# Mutations at the interface of a minibinder with a Microbacterium arabinofuranosidase domain

A tryptophan on a target β-strand, surrounded by binder side chains, was the most distinctive residue of this site. The target was an alpha-L-arabinofuranosidase C-terminal domain-containing protein from an unclassified Microbacterium, possibly represented here by a single domain. None of the binders was made or tested, and all structures and binding effects were computed.

Target sequence: MQSARFGDVSAVNAVVTTDDDGTSVFFVNRSVSDAAELVIDLRELDAASLAVVESWMITDADYRVANPDRVRQQSLEVIRQGDELRVSLPAVSWAVIRLTA

Starting minibinder, 93 residues: SNVRVDVTKEPLPDNRLRVTVRVYDLDGNLLITLIFILDRDDDDDVDYEVDPGPGVELLQLFRFYNEKRESFNFLFGFDDPDGQWHPVHVEVN

Co-folded model of the target and the binder:
Amino acid sequence: MQSARFGDVSAVNAVVTTDDDGTSVFFVNRSVSDAAELVIDLRELDAASLAVVESWMITDADYRVANPDRVRQQSLEVIRQGDELRVSLPAVSWAVIRLTA
Amino acid sequence: SNVRVDVTKEPLPDNRLRVTVRVYDLDGNLLITLIFILDRDDDDDVDYEVDPGPGVELLQLFRFYNEKRESFNFLFGFDDPDGQWHPVHVEVN
């Protein structure tokens, strides 16, 4: 269930998971040409009291299914403004933001 | 994405792990099964098997090892029989 507010998100899927340790948000930008600018409302995720402890992305993953491609985990800049997070997802990217107490 | 993901883990000899990922639609129909054999002593040694259900097509499957969390990470995308695309991330310690 998506509960975060996103900017221009027509090509973006998001999945939110919550466990005893915190909340994770998983994003996929399927656009082949456009970055996606996202605004994540932490109050909508019941995560405003949590801190970002990890963020990463993978990009440029044009793989045909045969064997798992080993890809490289890359840095993802996450900007926090109060109860909002702002991220830019490059074209063709998969990303995770992890929040914990 | 409107699916339910079930992950089960079975320890194997020599510090390996069998991870079975089953993805269901919201009506409880099994869409796709992936099985990974991990080696905790060699994070580059991952074998896998895919069993897509009728009308399901696996389109992408990626993996990496998160050194900080000491976890295997799998990311995959598939089309269900209606042509709806679903992304999934599975993290295993």
């Amino acid at each position: 269930m998506q509960s975060a507010r996103f900017g221009d998100v027509s090509a973006v899927n998001a999945v939110v998971t919550t466990d005893d340790d915190g909340t994770s948000v998983f994003f996929v930008n399927r656009s082949v040409s456009d970055a996606a600018e996202l605004v994540i409302d932490l109050r909508e995720l019941d995560a405003a009291s949590l801190a970002v402890v990890e963020s990463w992305m993978i990009t440029d993953a044009d793989y045909r299914v045969a064997n798992p491609d080993r890809v490289r985990q890359q840095s993802l800049e996450v900007i926090r403004q109060g109860d909002e997070l702002r991220v830019s997802l490059p074209a063709v990217s998969w990303a995770v933001i992890r929040l914990t107490a | 994405s409107n699916v339910r993901v079930d992950v089960t883990k079975e320890p194997l000899p020599d510090n390996r792990l069998r991870v079975t990922v089953r993805v269901y639609d919201l009506d409880g129909n099994l869409l796709i099964t992936l099985i990974f054999i991990l080696d905790r002593d060699d994070d580059d040694d991952v074998d896998y098997e895919v069993d897509p259900g009728p009308g399901v097509e696996l389109l992408q499957l990626f993996r990496f090892y998160n050194e900080k969390r000491e976890s295997f990470n799998f990311l995959f995308g598939f089309d269900d029989p209606d042509g709806q695309w679903h992304p999934v991330h599975v993290e295993v310690n």

The tryptophan, W94, formed a hydrophobic face with target F26, V28, W56 and I58, next to a target loop spanning A66 to V71. Each variant was built on and compared with the template, the best design up to that point, and its mutations were carried forward only if it replaced that template.

## The target loop and the hydrophobic face

L61V shortened a binder loop residue that rested on target P68 and shared a backbone hydrogen bond with target D69. Applied to the starting design, it yielded a much looser predicted binder. No reliable bound arrangement emerged, suggesting that this particular template depended on the leucine.

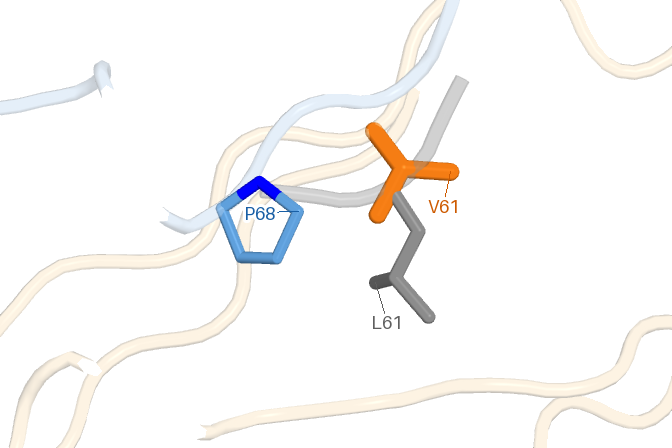
Binder L61V beside target P68, with the old side chain in gray, the new one in orange and target residues in blue. Throughout, dashed lines are the polar contacts of just the one model drawn; a bond that most other predictions lack is treated as absent in the text.

Y48F and W85D were introduced together. Binder Y48, on strand 4, lay against target A66, N67 and P68 and hydrogen-bonded to the loop backbone; binder W85, on strand 7, covered target N13, V28, R30 and W94. The pair probably left the binder holding the target far less tightly. F48 kept N67 and P68 but lost the hydrogen bonding, while D85 gave up V28 and W94 and formed a salt bridge with R30. Either loss could have contributed.

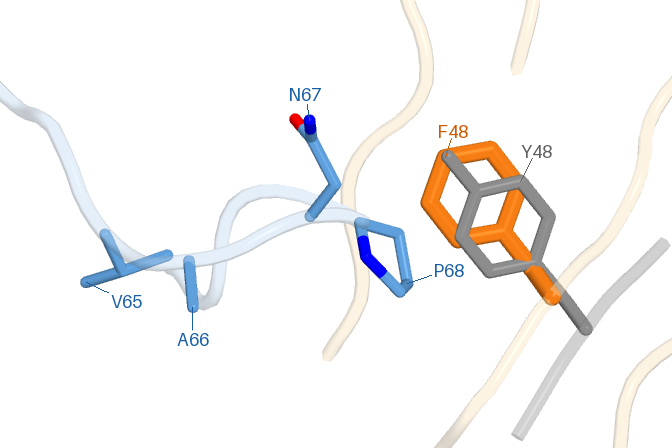
Binder Y48F with target V65, A66, N67 and P68.

W85D was then made alone, removing the same broad aromatic contact. Predicted binding was again sharply reduced. The aspartate paired with target R30 and made a backbone hydrogen bond with target N13, but these polar contacts apparently could not replace a large ring over V28 and W94.

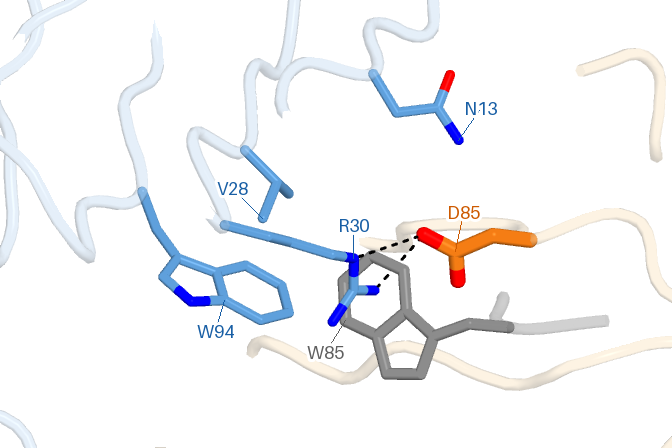
Binder W85D with target N13, V28, R30 and W94.

H89I replaced a strand 7 histidine that sat against target F26 and W56. The modelled affinity came out behind the template's. I89 reached only F26, and the salt bridge from binder R69 to target E54 disappeared, although polar contacts formed elsewhere. A flat ring may have suited these aromatic neighbors better than a branched chain.

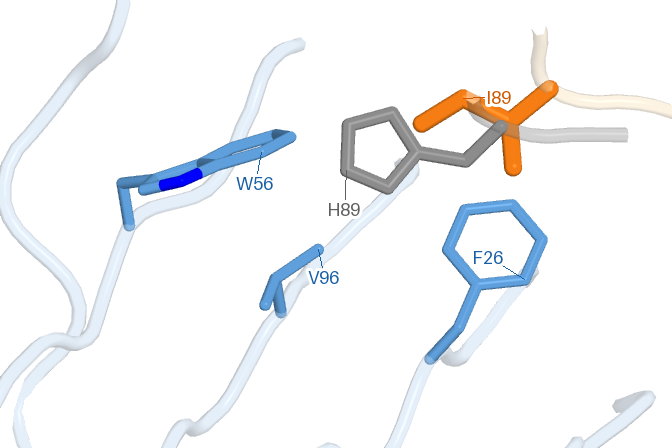
Binder H89I with target F26, W56 and V96.

Y48L and L75F altered both the loop-binding tyrosine and a strand 6 leucine nestled against target F26, W56 and W94. This variant was predicted to be a far weaker binder than the template. It had no dependable docked structure, so the effects of the two mutations could not be separated.

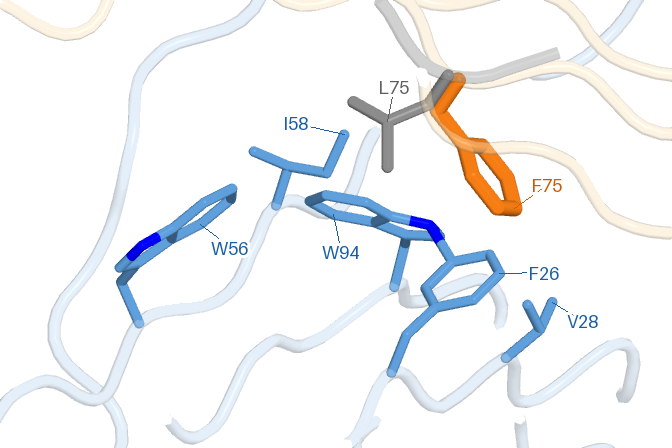
Binder L75F with target F26, V28, W56, I58 and W94.

Y48F was next paired with L58E. The tyrosine had bonded to the target loop backbone, whereas binder L58, in a loop, only grazed target V65. After these mutations, the binder showed a predicted gain in affinity and became the template. Neither F48 nor E58 held a consistent target contact, so the contacts did not explain the gain, and neither mutation could be credited alone.

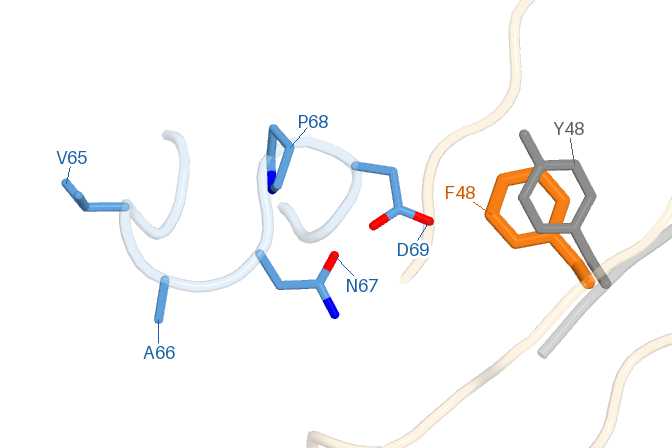
Binder Y48F with target V65, A66, N67, P68 and D69.

L75F, now on its own, enlarged the leucine that met target F26, W56 and W94. It yielded a much looser binder in the prediction, with no credible placement on the target. A rigid phenyl ring was probably too bulky for the space among these aromatics, which would also fit the Y48L/L75F result.

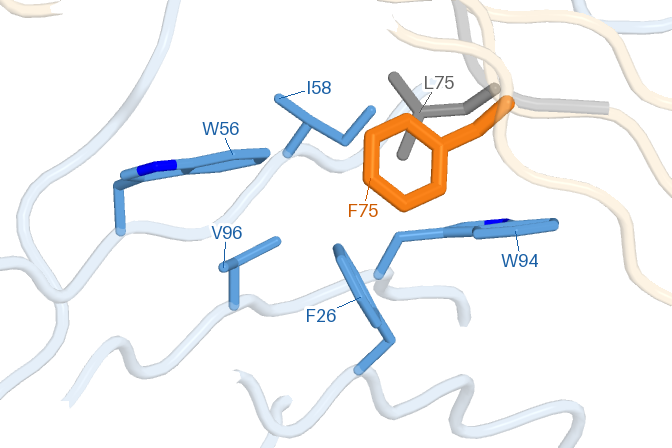
Binder L75F with target F26, W56, I58, W94 and V96.

## Charged margins and aromatic contacts

D43P and G77S changed a binder loop aspartate, salt-bridged to target R70 in the starting design, and a strand 6 glycine that just brushed target W94. Together they probably left the binder attached much less tightly. No convincing complex was obtained. Loss of the charge, backbone strain from proline and crowding by serine were all possible causes.

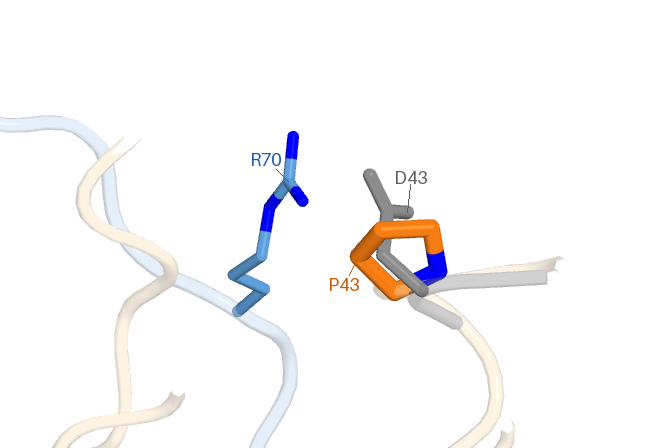
Binder D43P with target R70.

L61K was combined with W85F. In this template, binder L61 only skimmed target D69, while binder W85 still covered target N13, V28, R30 and W94. With both applied, binding was computed to be greatly reduced. K61 made only marginal contact with P68 and D69, and F85 no longer reached W94. Binder F62 and F64 also lost some packing, suggesting a wider disturbance that could not be assigned to either mutation.

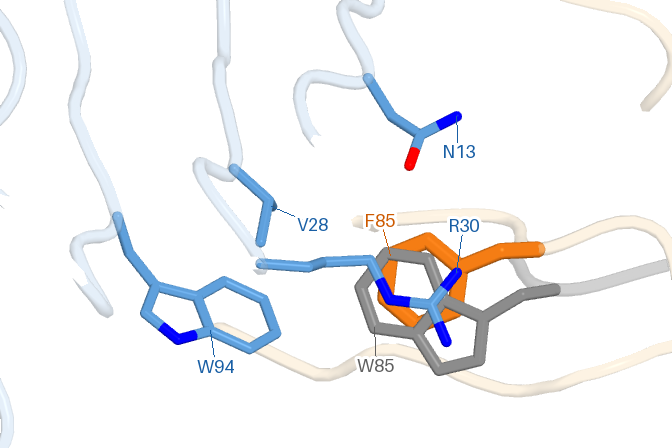
Binder W85F with target N13, V28, R30 and W94.

R69E reversed the charge of a binder loop arginine that formed a salt bridge with target E54 while lying near target R98. Its predicted affinity came out far behind the template's, and the binding mode was unresolved. Repulsion from E54 probably outweighed any attraction to R98.

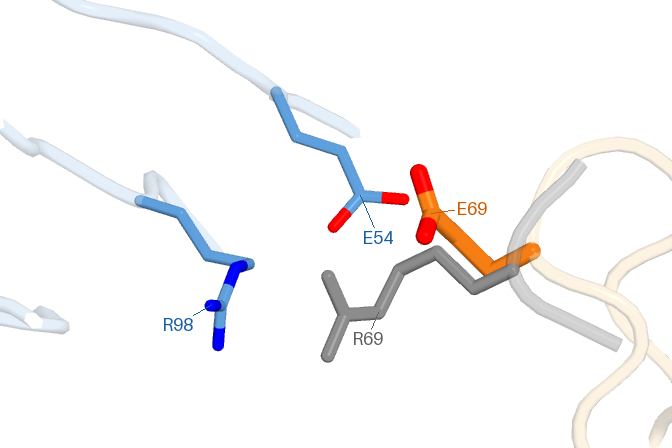
Binder R69E, laid onto the earlier design's pose, with target E54 and R98.

D44N and W85F neutralized a binder loop aspartate paired with target R70 and shrank the ring over target V28 and W94. The variant was modelled as a much weaker binder. N44 retained a hydrogen bond to R70 without the charge pairing, and F85 touched the same residues as the tryptophan had. The lost salt bridge, the smaller ring or both may have been responsible.

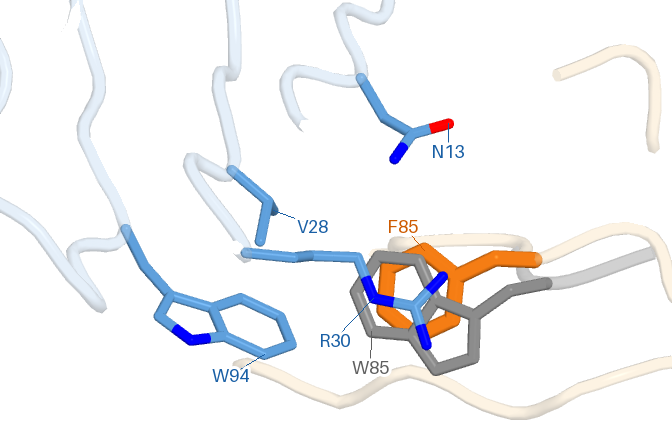
Binder W85F with target N13, V28, R30 and W94.

F64L and W85A reduced two binder aromatics: F64, on strand 5, which contacted target W56, I58, V71 and Q73, and W85, at the V28 and R30 side of the face. After these mutations, the binder showed a large predicted loss in affinity. No trustworthy bound structure remained, plausibly because too much hydrophobic surface had been removed, though each mutation's share was unknown.

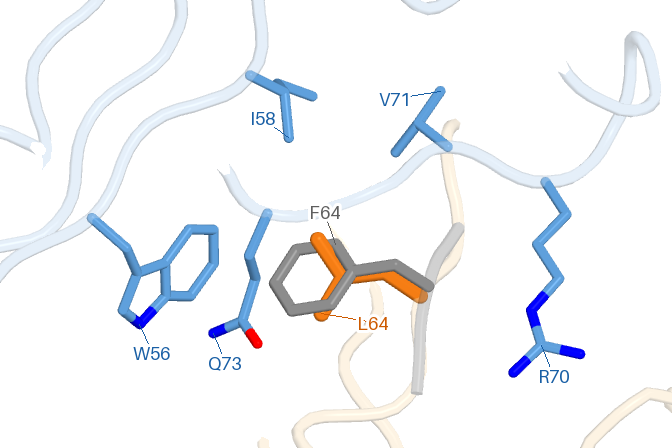
Binder F64L with target W56, I58, R70, V71 and Q73.

## Backbone pairing along the target loop

R63W replaced a strand 5 arginine that lay against the like-charged target R70 and made backbone hydrogen bonds with target D69 and V71. It yielded a binder predicted to be about equivalent to the template and was not kept. W63 preserved those bonds and the packing on R70, suggesting that the backbone mattered more here than the side chain's charge.

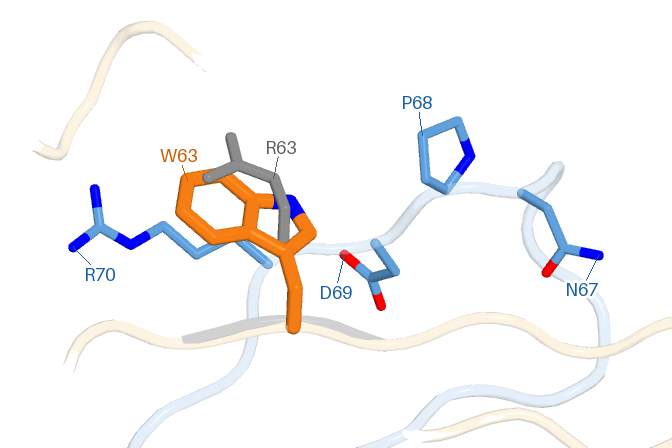
Binder R63W with target N67, P68, D69 and R70.

L61V was repeated on the Y48F/L58E template, where the leucine made only glancing contact with target D69. Here it probably left the binder holding the target more tightly, and the variant became the template. V61 sat on target P68 and made backbone hydrogen bonds with target N67 and D69, while binder F36 also reached P68. Given the opposite result in the starting design, valine seemed to seat this loop well only after the changes at binder positions 48 and 58.

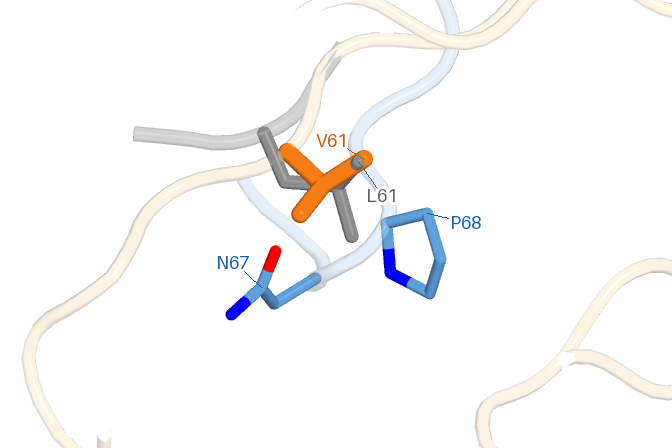
Binder L61V with target N67 and P68.

## Strand 6 and the neighboring strands

G77A added a methyl group where the binder's glycine had scarcely touched target W94. With it applied, predicted binding was strongly reduced. A77 packed against W94, but binder P87 lost its contact with target N13. Even this small side chain may have held the binder's sheet away from the target.

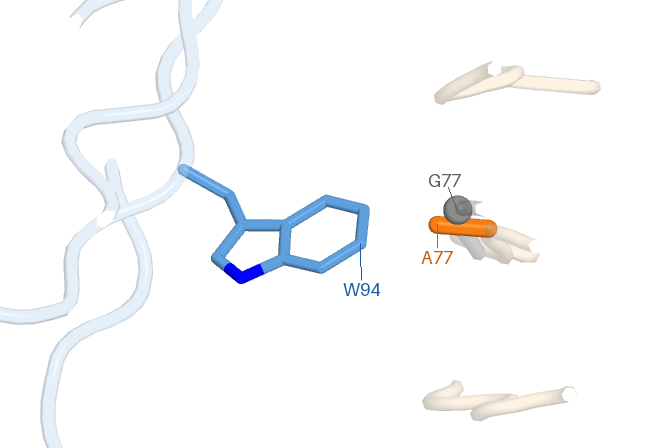
Binder G77A with target W94.

D79L replaced a strand 6 aspartate that had no persistent target contact. The computed affinity came out far behind the template's. L79 also made no lasting contact, yet binder F36 lost target P68, and binder L59 and V61 lost their backbone hydrogen bonds with target N67. The effect appeared to be indirect, and the local contacts offered no explanation.

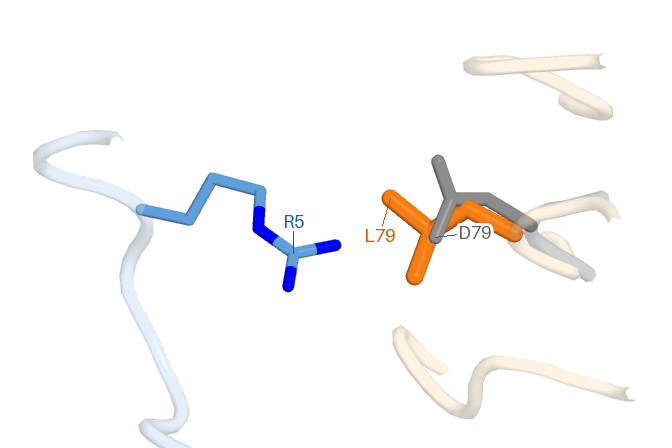
Binder D79L with target R5, the old binder laid onto the new pose.

G77A and W85D together changed the glycine beside target W94 and the tryptophan spanning target N13, V28, R30 and W94. This variant was expected to be a far weaker binder than the template. It found no well-defined position on the target, consistent with the large penalty that each mutation had carried alone.

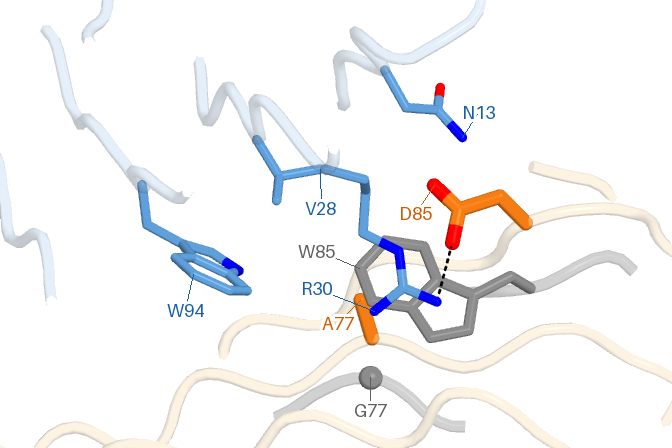
Binder W85D and G77A with target N13, V28, R30 and W94.

R63W was combined with N66D on strand 5. Binder R63 lay on target P68 and R70 and paired with the backbone of D69 and V71; binder N66 hydrogen-bonded to target E54 and touched target Q73. After both mutations, the binder showed a steep predicted loss in affinity. D66 hydrogen-bonded to Q73 but placed a negative charge near E54, and W63 lost the backbone pairing with D69. Repulsion from E54 was a plausible cause, since R63W alone had been neutral, although on an earlier template.

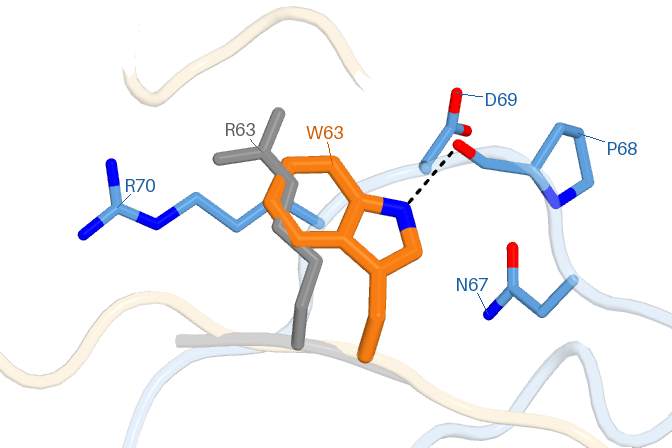
Binder R63W with target N67, P68, D69 and R70.

## What the target wants from a binder

The best design carried Y48F, L58E and L61V. It had a confidently modelled interface and was predicted to bind far better than the starting design.

Best design: SNVRVDVTKEPLPDNRLRVTVRVYDLDGNLLITLIFILDRDDDDDVDFEVDPGPGVEELQVFRFYNEKRESFNFLFGFDDPDGQWHPVHVEVN

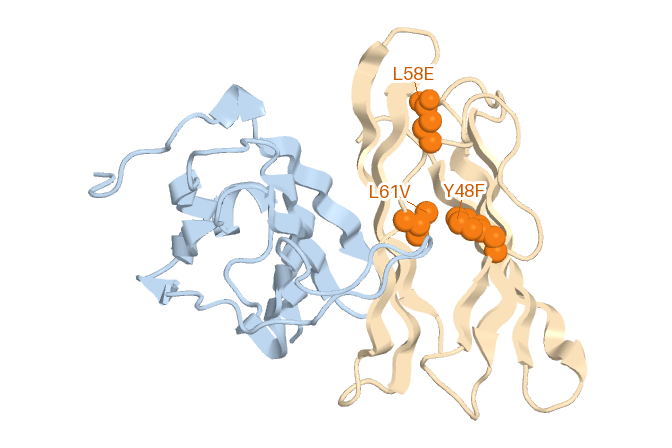
The whole final complex, with the target in pale blue, the binder in pale orange and side chains that differ from the start as orange spheres.

On the target's hydrophobic face, the predictions favored a close fit: tryptophan at binder position 85 over target V28 and W94, leucine at binder 75 among target F26, W56 and W94, histidine at binder 89, and glycine at binder 77. Binder F62 and F64 completed this surface, although neither was varied alone.

Along the target loop, the models favored backbone pairing by binder residues 61 and 63, with binder F36, F48 and V61 gathered around target P68. Valine at 61 was favored only alongside F48 and E58, and binder position 63 accepted arginine or tryptophan. At the margins, the best design kept binder D44 against target R70, and binder N66 and R69 against target E54.

The predictions argued against added bulk at binder positions 75 and 77, smaller or acidic residues at 85, negative charge facing target E54, and leucine in place of binder D79, even though that aspartate made no stable contact with the target.